# A Methionine-Rich Helical Face and Its Charged Rim: Redesigning a Three-Helix Minibinder

The target is a DUF4351 domain-containing protein from Oceanospirillales, and its binding site poses a mixed chemical problem. Its helices present a greasy strip of methionine and leucine, which rewards close hydrophobic packing. Around that strip stand lysine, arginine and glutamate, which reward a partner of opposite charge and penalize one of like charge. A binder must therefore cover the grease without mismatching the rim.

Both the structures and the outcomes below are computed: a structure prediction model's judgement of the interface, not a laboratory assay, decides how each variant fares.

Target sequence: MAGLAERLRTEGIQQGMQQGMQQGMQQGMQQGMQQGMQQGRQHEAQNMLRKLLMLKFGELPSWADTQIEAASIEQLENWMEGILSANTLEALIEPIQ

Starting binder sequence: MTVDELFEAFAEEVEEIVKKTAELVEKSDLSPEEKLEILKFRAQILLDIFGRFFNKNRDVFSERERSAYESMKAVVEKIIERYAERLR

In silico complex, binder last:
């Protein structure tokens, strides 16, 4: 029975993603499509960065997850570019002053 | 974790997401063109992200990882091409 509940959650996520992509494409047929593409780009960068950081540094503290959620696409990409050279999570995510 | 292990994890995640996206759009009631556009859109985002990661760290990667990077791109492109051929 636990497998059924997980399948229902997974199907809900799949439907939400499908509907969001379709709505973005339809609205973007004129002007809004580029905005929908930017939002999708940010979500993919956030998900990938979280996975890579967890692989390298382990469980993410809440402050790091909060910063990832608030970050721009450019900042997320910069952090991913620097992950190999960073010795600690704080050294990577903290912005250059 | 080693450079090779992190690279492999990144590349595997890209390929897995593209494969899962193809499975998800196949189950949808979207038109064939919409299904292909969604797959291409998501794959392009992932390839751009991985490409920036790869190019920024080029000096760290051996010839083996550079070849694997091109192979990963080819796998993703082949998945999209085969899906497009089924829709034609």
């Amino acid at each position: 029975m636990a497998g059924l509940a997980e399948r229902l959650r997974t199907e809900g996520i799949q439907q939400g993603m499908q509907q969001g992509m379709q709505q973005g494409m339809q609205q973007g047929m004129q002007q809004g499509m580029q905005q929908g593409m930017q939002q999708g780009r940010q979500h993919e960068a956030q998900n990938m960065l979280r996975k890579l950081l967890m692989l390298k540094f382990g469980e993410l503290p809440s402050w790091a997850d909060t910063q990832i959620e608030a970050a721009s696409i450019e900042q997320l990409e910069n952090w991913m570019e620097g992950i190999l050279s960073a010795n600690t999570l704080e050294a990577l995510i903290e912005p250059i002053q | 974790m080693t450079v090779d292990e992190l690279f492999e994890a990144f590349a595997e995640e890209v390929e897995e997401i593209v494969k899962k996206t193809a499975e998800l759009v196949e189950k949808s009631d979207l038109s064939p063109e919409e299904k292909l556009e969604i797959l291409k859109f998501r794959a392009q985002i992932l390839l751009d992200i991985f490409g920036r990661f790869f190019n920024k760290n080029r000096d760290v990667f051996s010839e083996r990882e550079r070849s694997a990077y091109e192979s990963m791109k080819a796998v993703v492109e082949k998945i999209i091409e085969r899906y497009a051929e089924r829709l034609r």

The binder has 88 residues in three helices. Helix 1 lies over target M48, L52 and L55. Helix 2 runs from target M37, past R41 and E44, to E77, E81 and L84. Helix 3 makes no listed contact with the target. Each round applies its swaps to the best design so far, called the template.

## 1. L24A + E34K + F41M

Judged against the template, L24A + E34K + F41M is predicted to confer improved binding to the target, and all three swaps are carried forward. Binder L24, in helix 1, has no steady contact before or after. At the start of helix 2, E34 grazes target M25, and K34 grazes M33 instead. Further along, F41 packs on target M37, and M41 still does. Binder I45 gains M37, while F53 loses I83. Methionine is also hydrophobic, which probably lets it keep the M37 contact, but the gain belongs to the set.

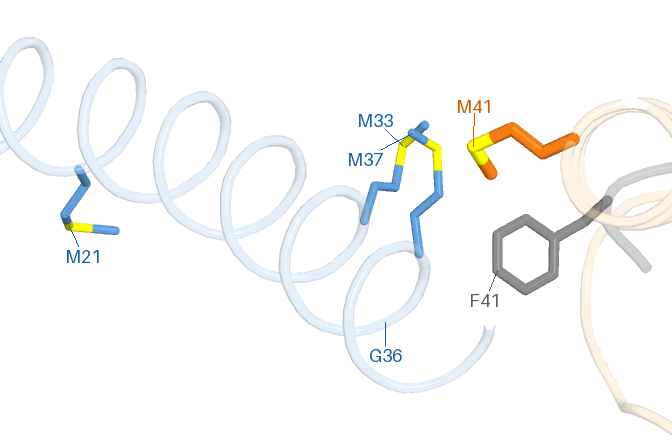
Close-up of F41M, with the old side chain gray, the new one orange and target residues M21, M33, G36 and M37 blue. The close-ups each come from a single predicted structure, whose polar contacts are dashed; the text goes by what most predictions agree on, which may be fewer bonds.

## 2. K56R + V60R + I79A

Looked at in this round is K56R + V60R + I79A, and the predicted call is that it reduces binding. The template stays as it was. In helix 2, binder K56 rests against target E81 and V60 grazes L84; I79, in helix 3, touches nothing steadily. The variant has no dependable predicted pose, so its new contacts cannot be read. Arginine at 56 would keep the positive charge facing E81, so the old contacts do not explain the loss.

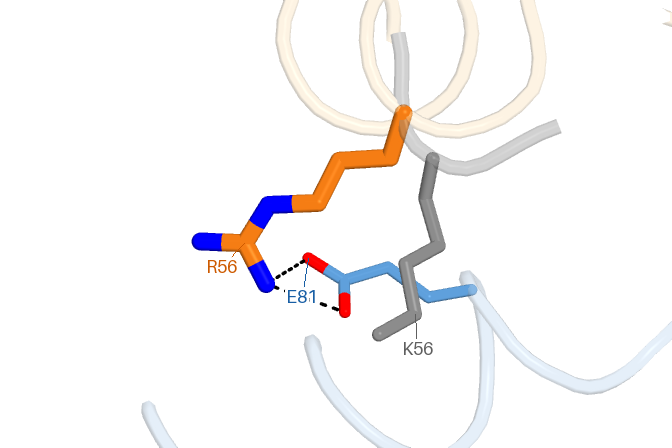
Close-up of K56R near target E81.

## 3. I49V + K56R

The interface carrying I49V + K56R is predicted to be likely worse than the template's, so neither swap is kept. Binder I49, in the middle of helix 2, packs on target R41, A45 and M80, while K56 lies on E81. Both replacements are conservative: one hydrophobic residue for another, one positive charge for another. The model gives no reliable placement for the variant, and the earlier contacts offer no clear reason for the result.

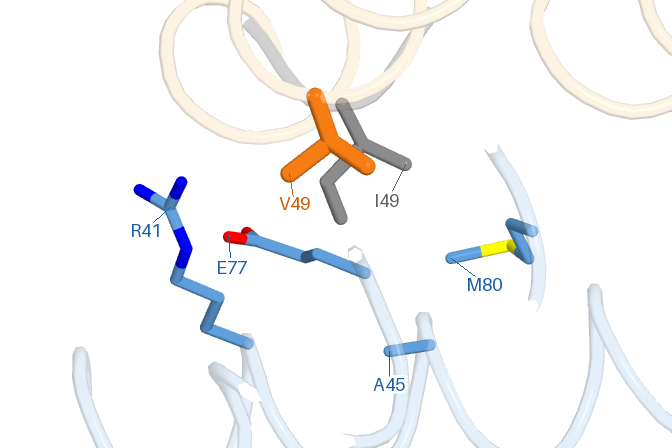
Close-up of I49V, the variant laid onto the earlier design's pose, with target R41, A45, E77 and M80.

## 4. K34E + V60R

Provided K34E + V60R is present, the binder's hold on the target is predicted to stay about the same, and the template is retained. E34 loses the slight touch that K34 had on target M33. R60, near the end of helix 2, turns a graze into packing on target L84 and S85, with a hydrogen bond to S85. The pose also shifts, and binder M1 loses target K56. That loss may offset what the longer, polar arginine gains.

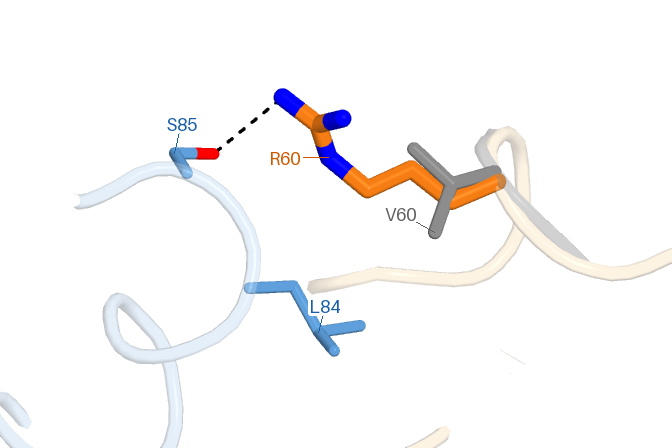
Close-up of V60R, the old binder laid onto the new pose, with target L84 and S85.

## 5. M41F + I49V

What M41F + I49V is predicted to do to binding is weaken it, and the template stands. M41F restores the starting residue at a position that packs on target M37. I49V trims a side chain lying on target R41, A45 and M80. No trustworthy pose emerges for the pair. I49V has now appeared in two weaker variants, but with a different partner each time, so the blame remains unassigned.

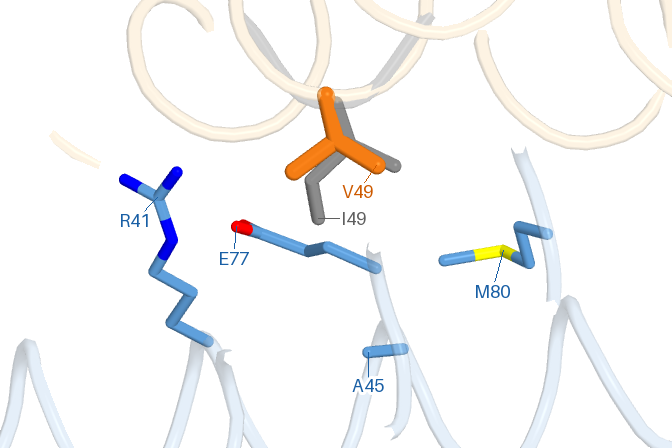
Close-up of I49V, the variant laid onto the earlier design's pose, with target R41, A45, E77 and M80.

## 6. E13R + I49R

It is E13R + I49R that is being evaluated, and the resulting binder is predicted to be far looser than the template, which is kept. Binder E13, in helix 1, packs on target M48 and K51 and forms a salt bridge with K51. Binder I49 packs on target R41, A45 and M80. The variant's own pose is too uncertain to interpret. A likely reason is charge: both swaps bring an arginine to a place beside a positive target residue, K51 or R41.

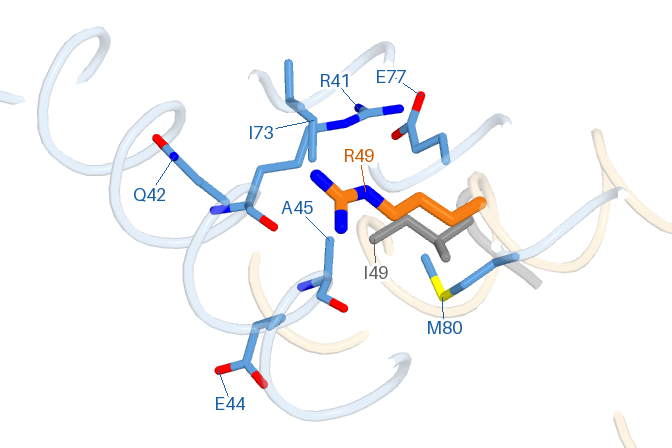
Close-up of I49R, the variant laid onto the earlier design's pose, with target R41, Q42, E44, A45, I73, E77 and M80.

## 7. F10L + E13Y + E37Q

Judged against the template, F10L + E13Y + E37Q is predicted to confer improved binding, and the trio is carried forward. In helix 1, L10 keeps target M48 and L52 but gives up the M80 contact of F10. Y13 stays on target M48 and loses the packing and salt bridge with K51. Q37, in helix 2, now grazes target M33. Elsewhere binder A9 gains L55, I49 gains M48 and F53 gains M80. An aromatic ring beside methionine may repay the lost charge pair, though the swaps were not separated.

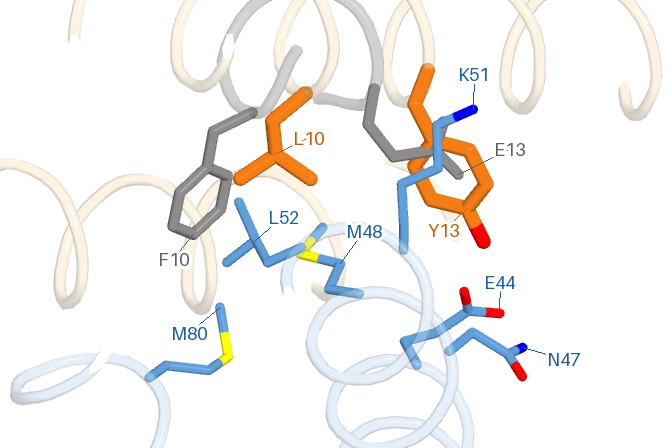
Close-up of F10L and E13Y, with target E44, N47, M48, K51, L52 and M80.

## 8. M1V + L10W + M41W

Looked at here is M1V + L10W + M41W; the predicted call is that it greatly reduces binding, and the template does not change. Binder M1 packs on target L55, L10 on M48 and L52, and M41 on M37. None of these contacts can be followed into the variant, whose pose is unresolved. Tryptophan is much larger than leucine or methionine, so crowding at one or both sites is a plausible cause.

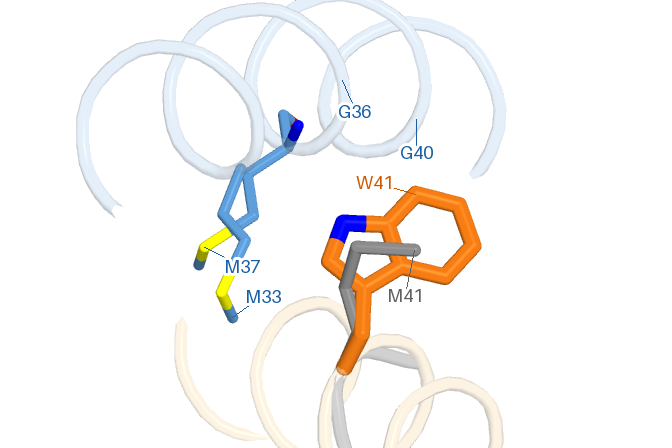
Close-up of M41W, the variant laid onto the earlier design's pose, with target M33, G36, M37 and G40.

## 9. L10F + M41F

The interface with L10F + M41F is predicted to be likely worse than the template's, and both swaps are dropped. F10 keeps target M48 but loses L52, while F41 holds M37 as M41 did. Binder Y13 gains a hydrogen bond to target E44, and F53 gains E81. Against that, A9 loses L55, D48 loses its salt bridge with R41, and N57 loses L84. The missing charge pair and hydrophobic contacts probably outweigh the additions.

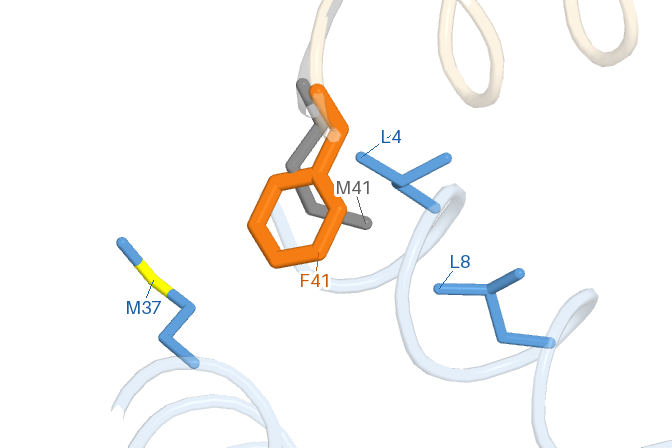
Close-up of M41F, the old binder laid onto the new pose, with target L4, L8 and M37.

## 10. V14I + I49V + K56R

Provided V14I + I49V + K56R is present, the binder's hold is predicted to tighten, and these swaps join the template. In helix 1, I14 packs on target M48, which V14 only grazed. V49 keeps target R41, A45 and M48 but loses E44 and M80. R56 forms salt bridges with target E77 and E81 and a hydrogen bond to N78.

The pose shifts. Binder Y13 gains a hydrogen bond to E44, while F53 and N57 gain packing on E81. A9 loses L55, and N57 loses L84 and its hydrogen bond to the backbone of E81. Arginine's charge suits this acidic pair, which may help. Yet I49V + K56R did worse on an earlier template, so the surroundings, V14I or both matter.

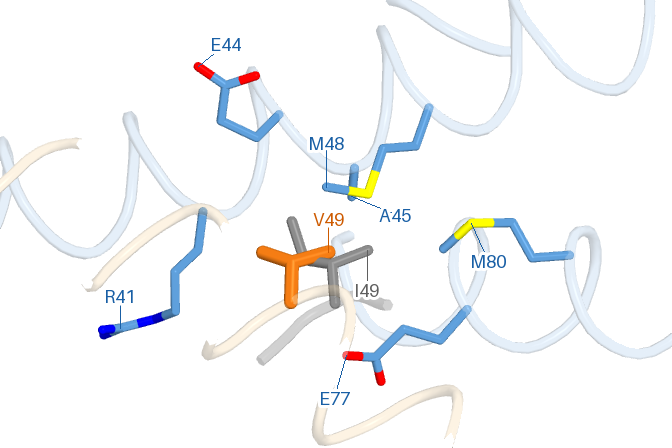
Close-up of I49V, with target R41, E44, A45, M48, E77 and M80.

## 11. I45N + F53Y

What I45N + F53Y is predicted to do to binding is weaken it severely, so the template is unchanged. Binder I45, in helix 2, packs on target M37, G40, R41 and E44; F53 packs on M80 and E81. No firm pose is available for the variant. Asparagine is polar and poorly suited to replace isoleucine against M37, a likely contributor, although F53Y was changed at the same time.

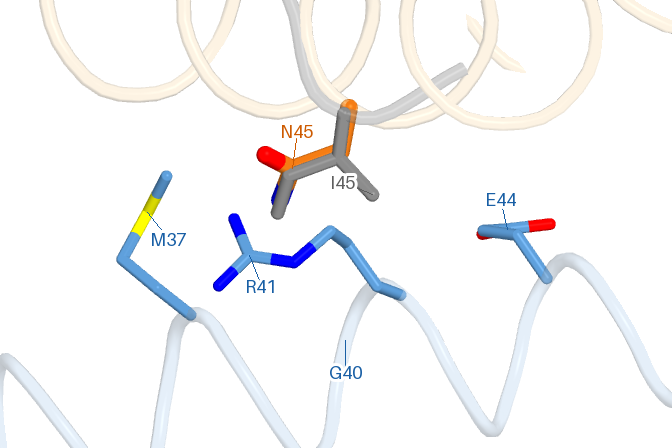
Close-up of I45N, the variant laid onto the earlier design's pose, with target M37, G40, R41 and E44.

## 12. V49I + R52E + R56N

It is V49I + R52E + R56N that is being evaluated, and the resulting binder is predicted to be far looser than the template, which remains. All three positions lie in helix 2. Binder V49 packs on target R41, A45 and M48; R52 forms a salt bridge with E77; R56 pairs with E77 and E81 and hydrogen-bonds to N78. The new pose cannot be relied on. The probable reason is electrostatic: one swap reverses a charge facing target glutamate and another removes one.

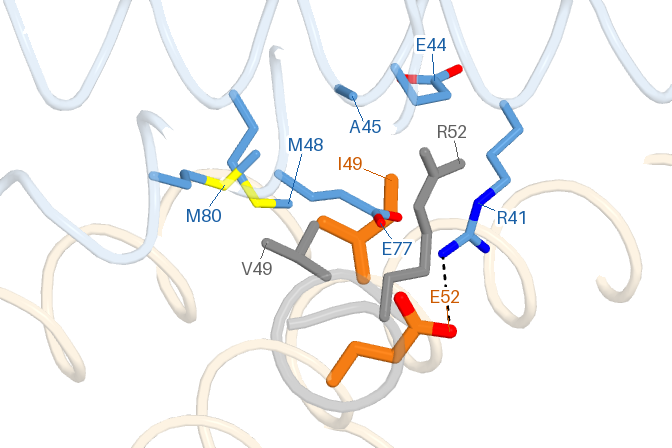
Close-up of V49I and R52E, with target R41, E44, A45, M48, E77 and M80.

## 13. I17L + K34E

Judged against the template, I17L + K34E is predicted to confer improved binding, and both swaps are carried forward. Binder L17, in helix 1, merely grazes target E44, and residue 34 has no steady contact in either form. The changes appear elsewhere as the pose shifts: binder L6 gains target L55 and K56 but loses L84, and A9 regains L55. M1 loses K56, and Y13 loses its hydrogen bond to E44. The direct contacts of the swapped residues do not explain the gain.

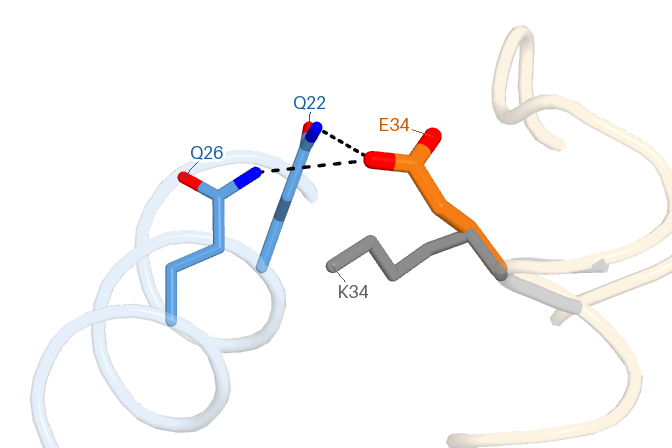
Close-up of K34E, the old binder laid onto the new pose, with target Q22 and Q26.

## 14. Y13E + M41F + E70F

Looked at next is Y13E + M41F + E70F, and the predicted call is that it greatly reduces binding. The template stays. E13 packs on target K51, as Y13 did, and adds a salt bridge with it. F41 keeps M37, and residue 70, in helix 3, touches nothing steadily before or after. On paper little is lost, so these contacts do not account for so large a drop.

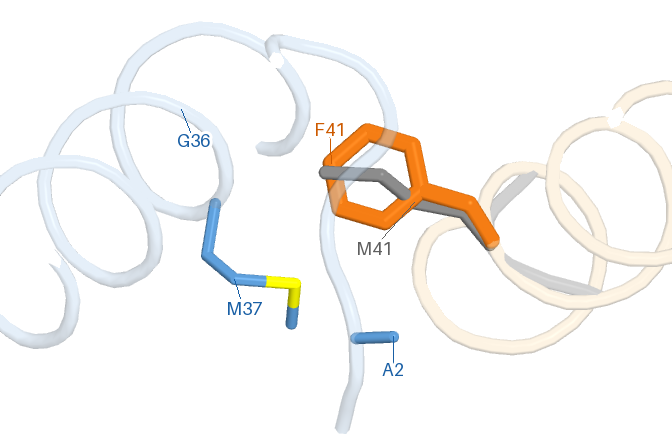
Close-up of M41F, the old binder laid onto the new pose, with target A2, G36 and M37.

## 15. Y13F + I14E + S28I

The interface with Y13F + I14E + S28I is predicted to be about equal to the template's, and the template is retained. F13 packs on target K51 just as Y13 does. E14 still packs on M48 but brings its negative charge close to target E44. I28, in a loop, makes no steady contact. Binder V49 gains E44 and F53 gains M48, while V3 loses L84 and L46 loses M48. Phenylalanine keeps the aromatic ring, which may be why losing the hydroxyl costs little, though the other swaps could mask an effect.

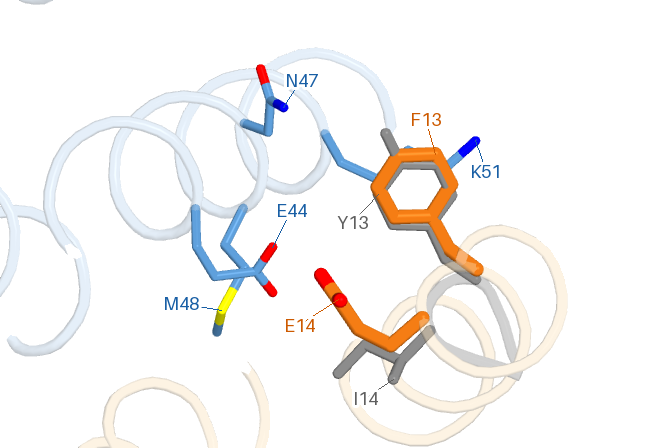
Close-up of Y13F and I14E, with target E44, N47, M48 and K51.

## 16. L10I + L46Q + D48I

Provided L10I + L46Q + D48I is present, the binder's hold is predicted to loosen greatly, and the template is kept. Binder L10 packs on target M48, K51 and L52; L46 packs on E44 and M48; D48 forms a salt bridge with R41. The variant's contacts are unknown for want of a credible pose. Isoleucine cannot replace aspartate's charge opposite R41, a likely part of the loss, but the shares of the three swaps cannot be separated.

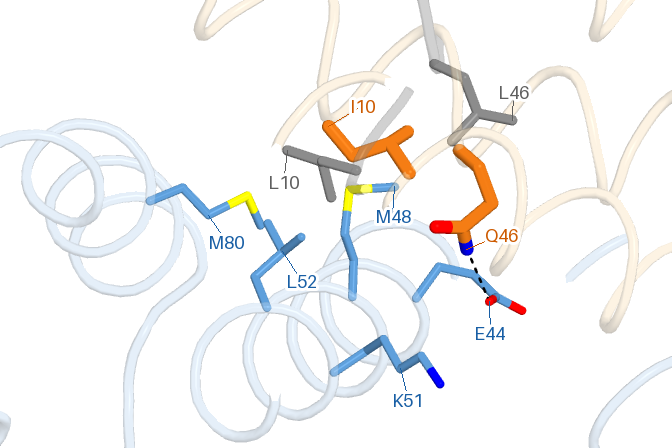
Close-up of L10I and L46Q, with target E44, M48, K51, L52 and M80.

## 17. M41F + V60R

What M41F + V60R is predicted to do to binding is strengthen it, and both swaps enter the template. F41 packs on target G36 as well as M37, where M41 reached only M37. R60 packs on target L84, which V60 grazed, and adds a hydrogen bond to S85. The larger aromatic side chain and the longer polar one both plausibly extend the interface. Each had appeared in weaker variants before, so their value seems to depend on the rest of the design.

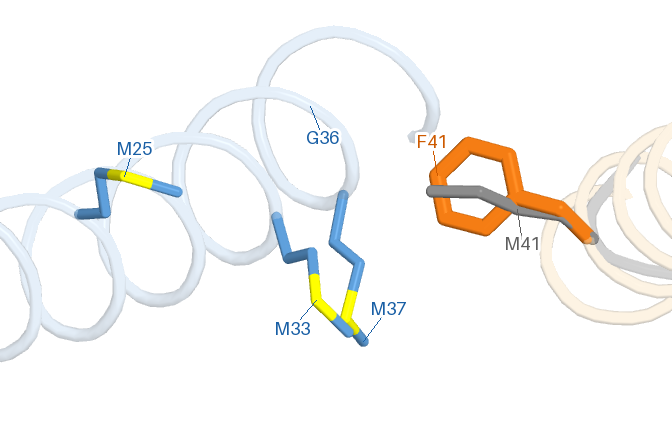
Close-up of M41F, with target M25, M33, G36 and M37.

## 18. L10F + Y13E + L36V

It is L10F + Y13E + L36V that is being evaluated, and the resulting binder is predicted to be far looser than the template, which stands. F10 keeps target M48 but loses K51 and L52. E13 packs on M48 and K51 yet sits close to E44, a like charge. Residue 36, in helix 2, has no steady contact in either form. With a shift in pose, binder M1 gains L84 and F53 gains E81, but V3 loses L84 and L6 loses L55 and K56. The thinner hydrophobic packing of helix 1 is a probable cause.

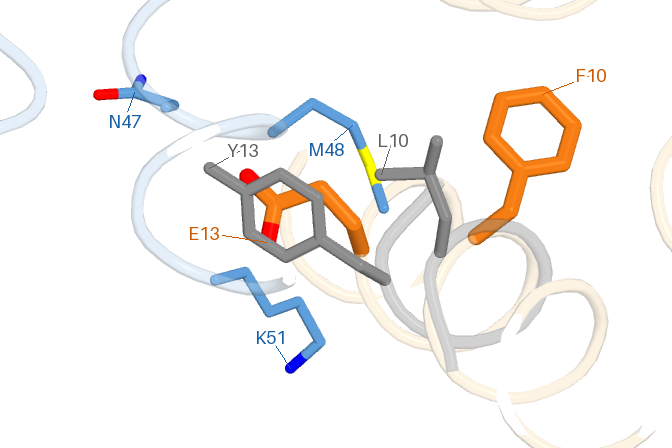
Close-up of Y13E and L10F, the old binder laid onto the new pose, with target N47, M48 and K51.

## 19. Y13E + R82K

Judged against the template, Y13E + R82K is predicted to confer diminished binding, and neither swap is adopted. E13 packs on target K51 and forms a salt bridge with it, whereas Y13 only packs there. Residue 82, in helix 3, makes no steady contact as arginine or lysine. The added charge pair apparently does not make up for the lost aromatic ring, if Y13E is indeed the swap responsible.

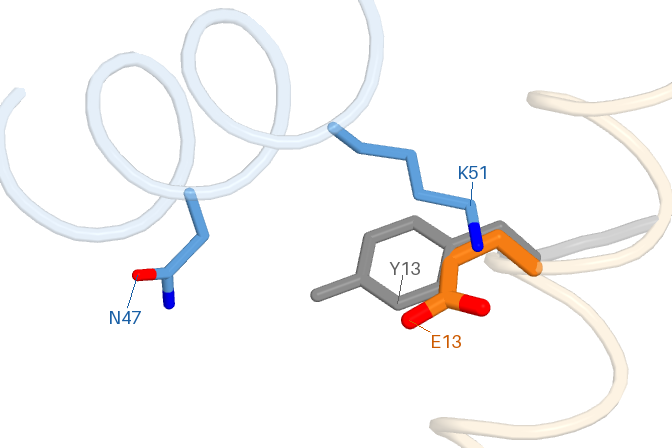
Close-up of Y13E, with target N47 and K51.

## The Resulting Design

The best design overall is the one formed in round 17, predicted to bind far better than the starting binder. It differs by F10L, E13Y, V14I, I17L, L24A, E37Q, I49V, K56R and V60R; positions 34 and 41 have returned to their original residues.

Final binder sequence: MTVDELFEALAEYIEELVKKTAEAVEKSDLSPEEKLQILKFRAQILLDVFGRFFNRNRDRFSERERSAYESMKAVVEKIIERYAERLR

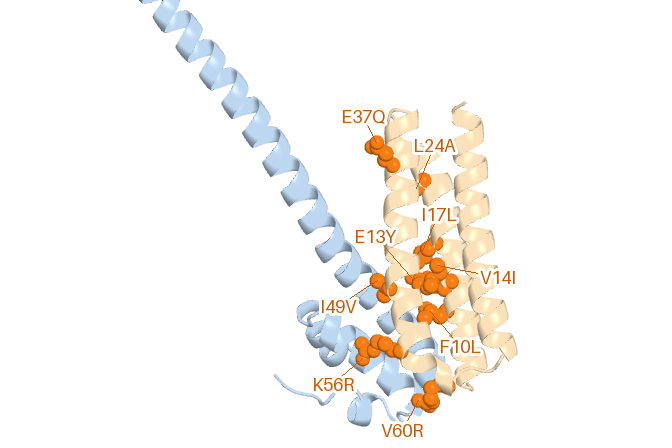
The whole final complex, with the target pale blue, the binder pale orange and side chains that differ from the start shown as orange spheres.

## What This Target Wants from a Binder

The predictions favor a hydrophobic helix 1 laid over target M48, L52 and L55. Leucine is the best-supported choice at binder position 10: variants with phenylalanine, tryptophan or isoleucine there all fared worse, though always alongside other swaps. Position 13 favors an aromatic residue. Tyrosine was adopted and phenylalanine held level in a mixed variant, while every return to glutamate came out weaker despite contact with K51. Arginine there, facing K51, is best avoided.

On helix 2, position 45 appears to need a hydrophobic side chain against target M37, and position 49 a modest one beside R41, A45 and M48. Position 41 accepts methionine or phenylalanine depending on context; tryptophan appeared only in a much weaker variant.

The rim calls for matched charge. The predictions favor keeping aspartate at 48 opposite target R41, and arginine at 52 and 56 opposite E77 and E81. Arginine at 60 can reach S85, but its benefit, like that of arginine at 56, emerged only in some backgrounds. The clearest things to avoid are positive charge beside R41 or K51, negative charge facing E77, and oversized side chains on the methionine strip. Because nearly every lesson comes from combined swaps, each is best treated as a hypothesis to test one residue at a time.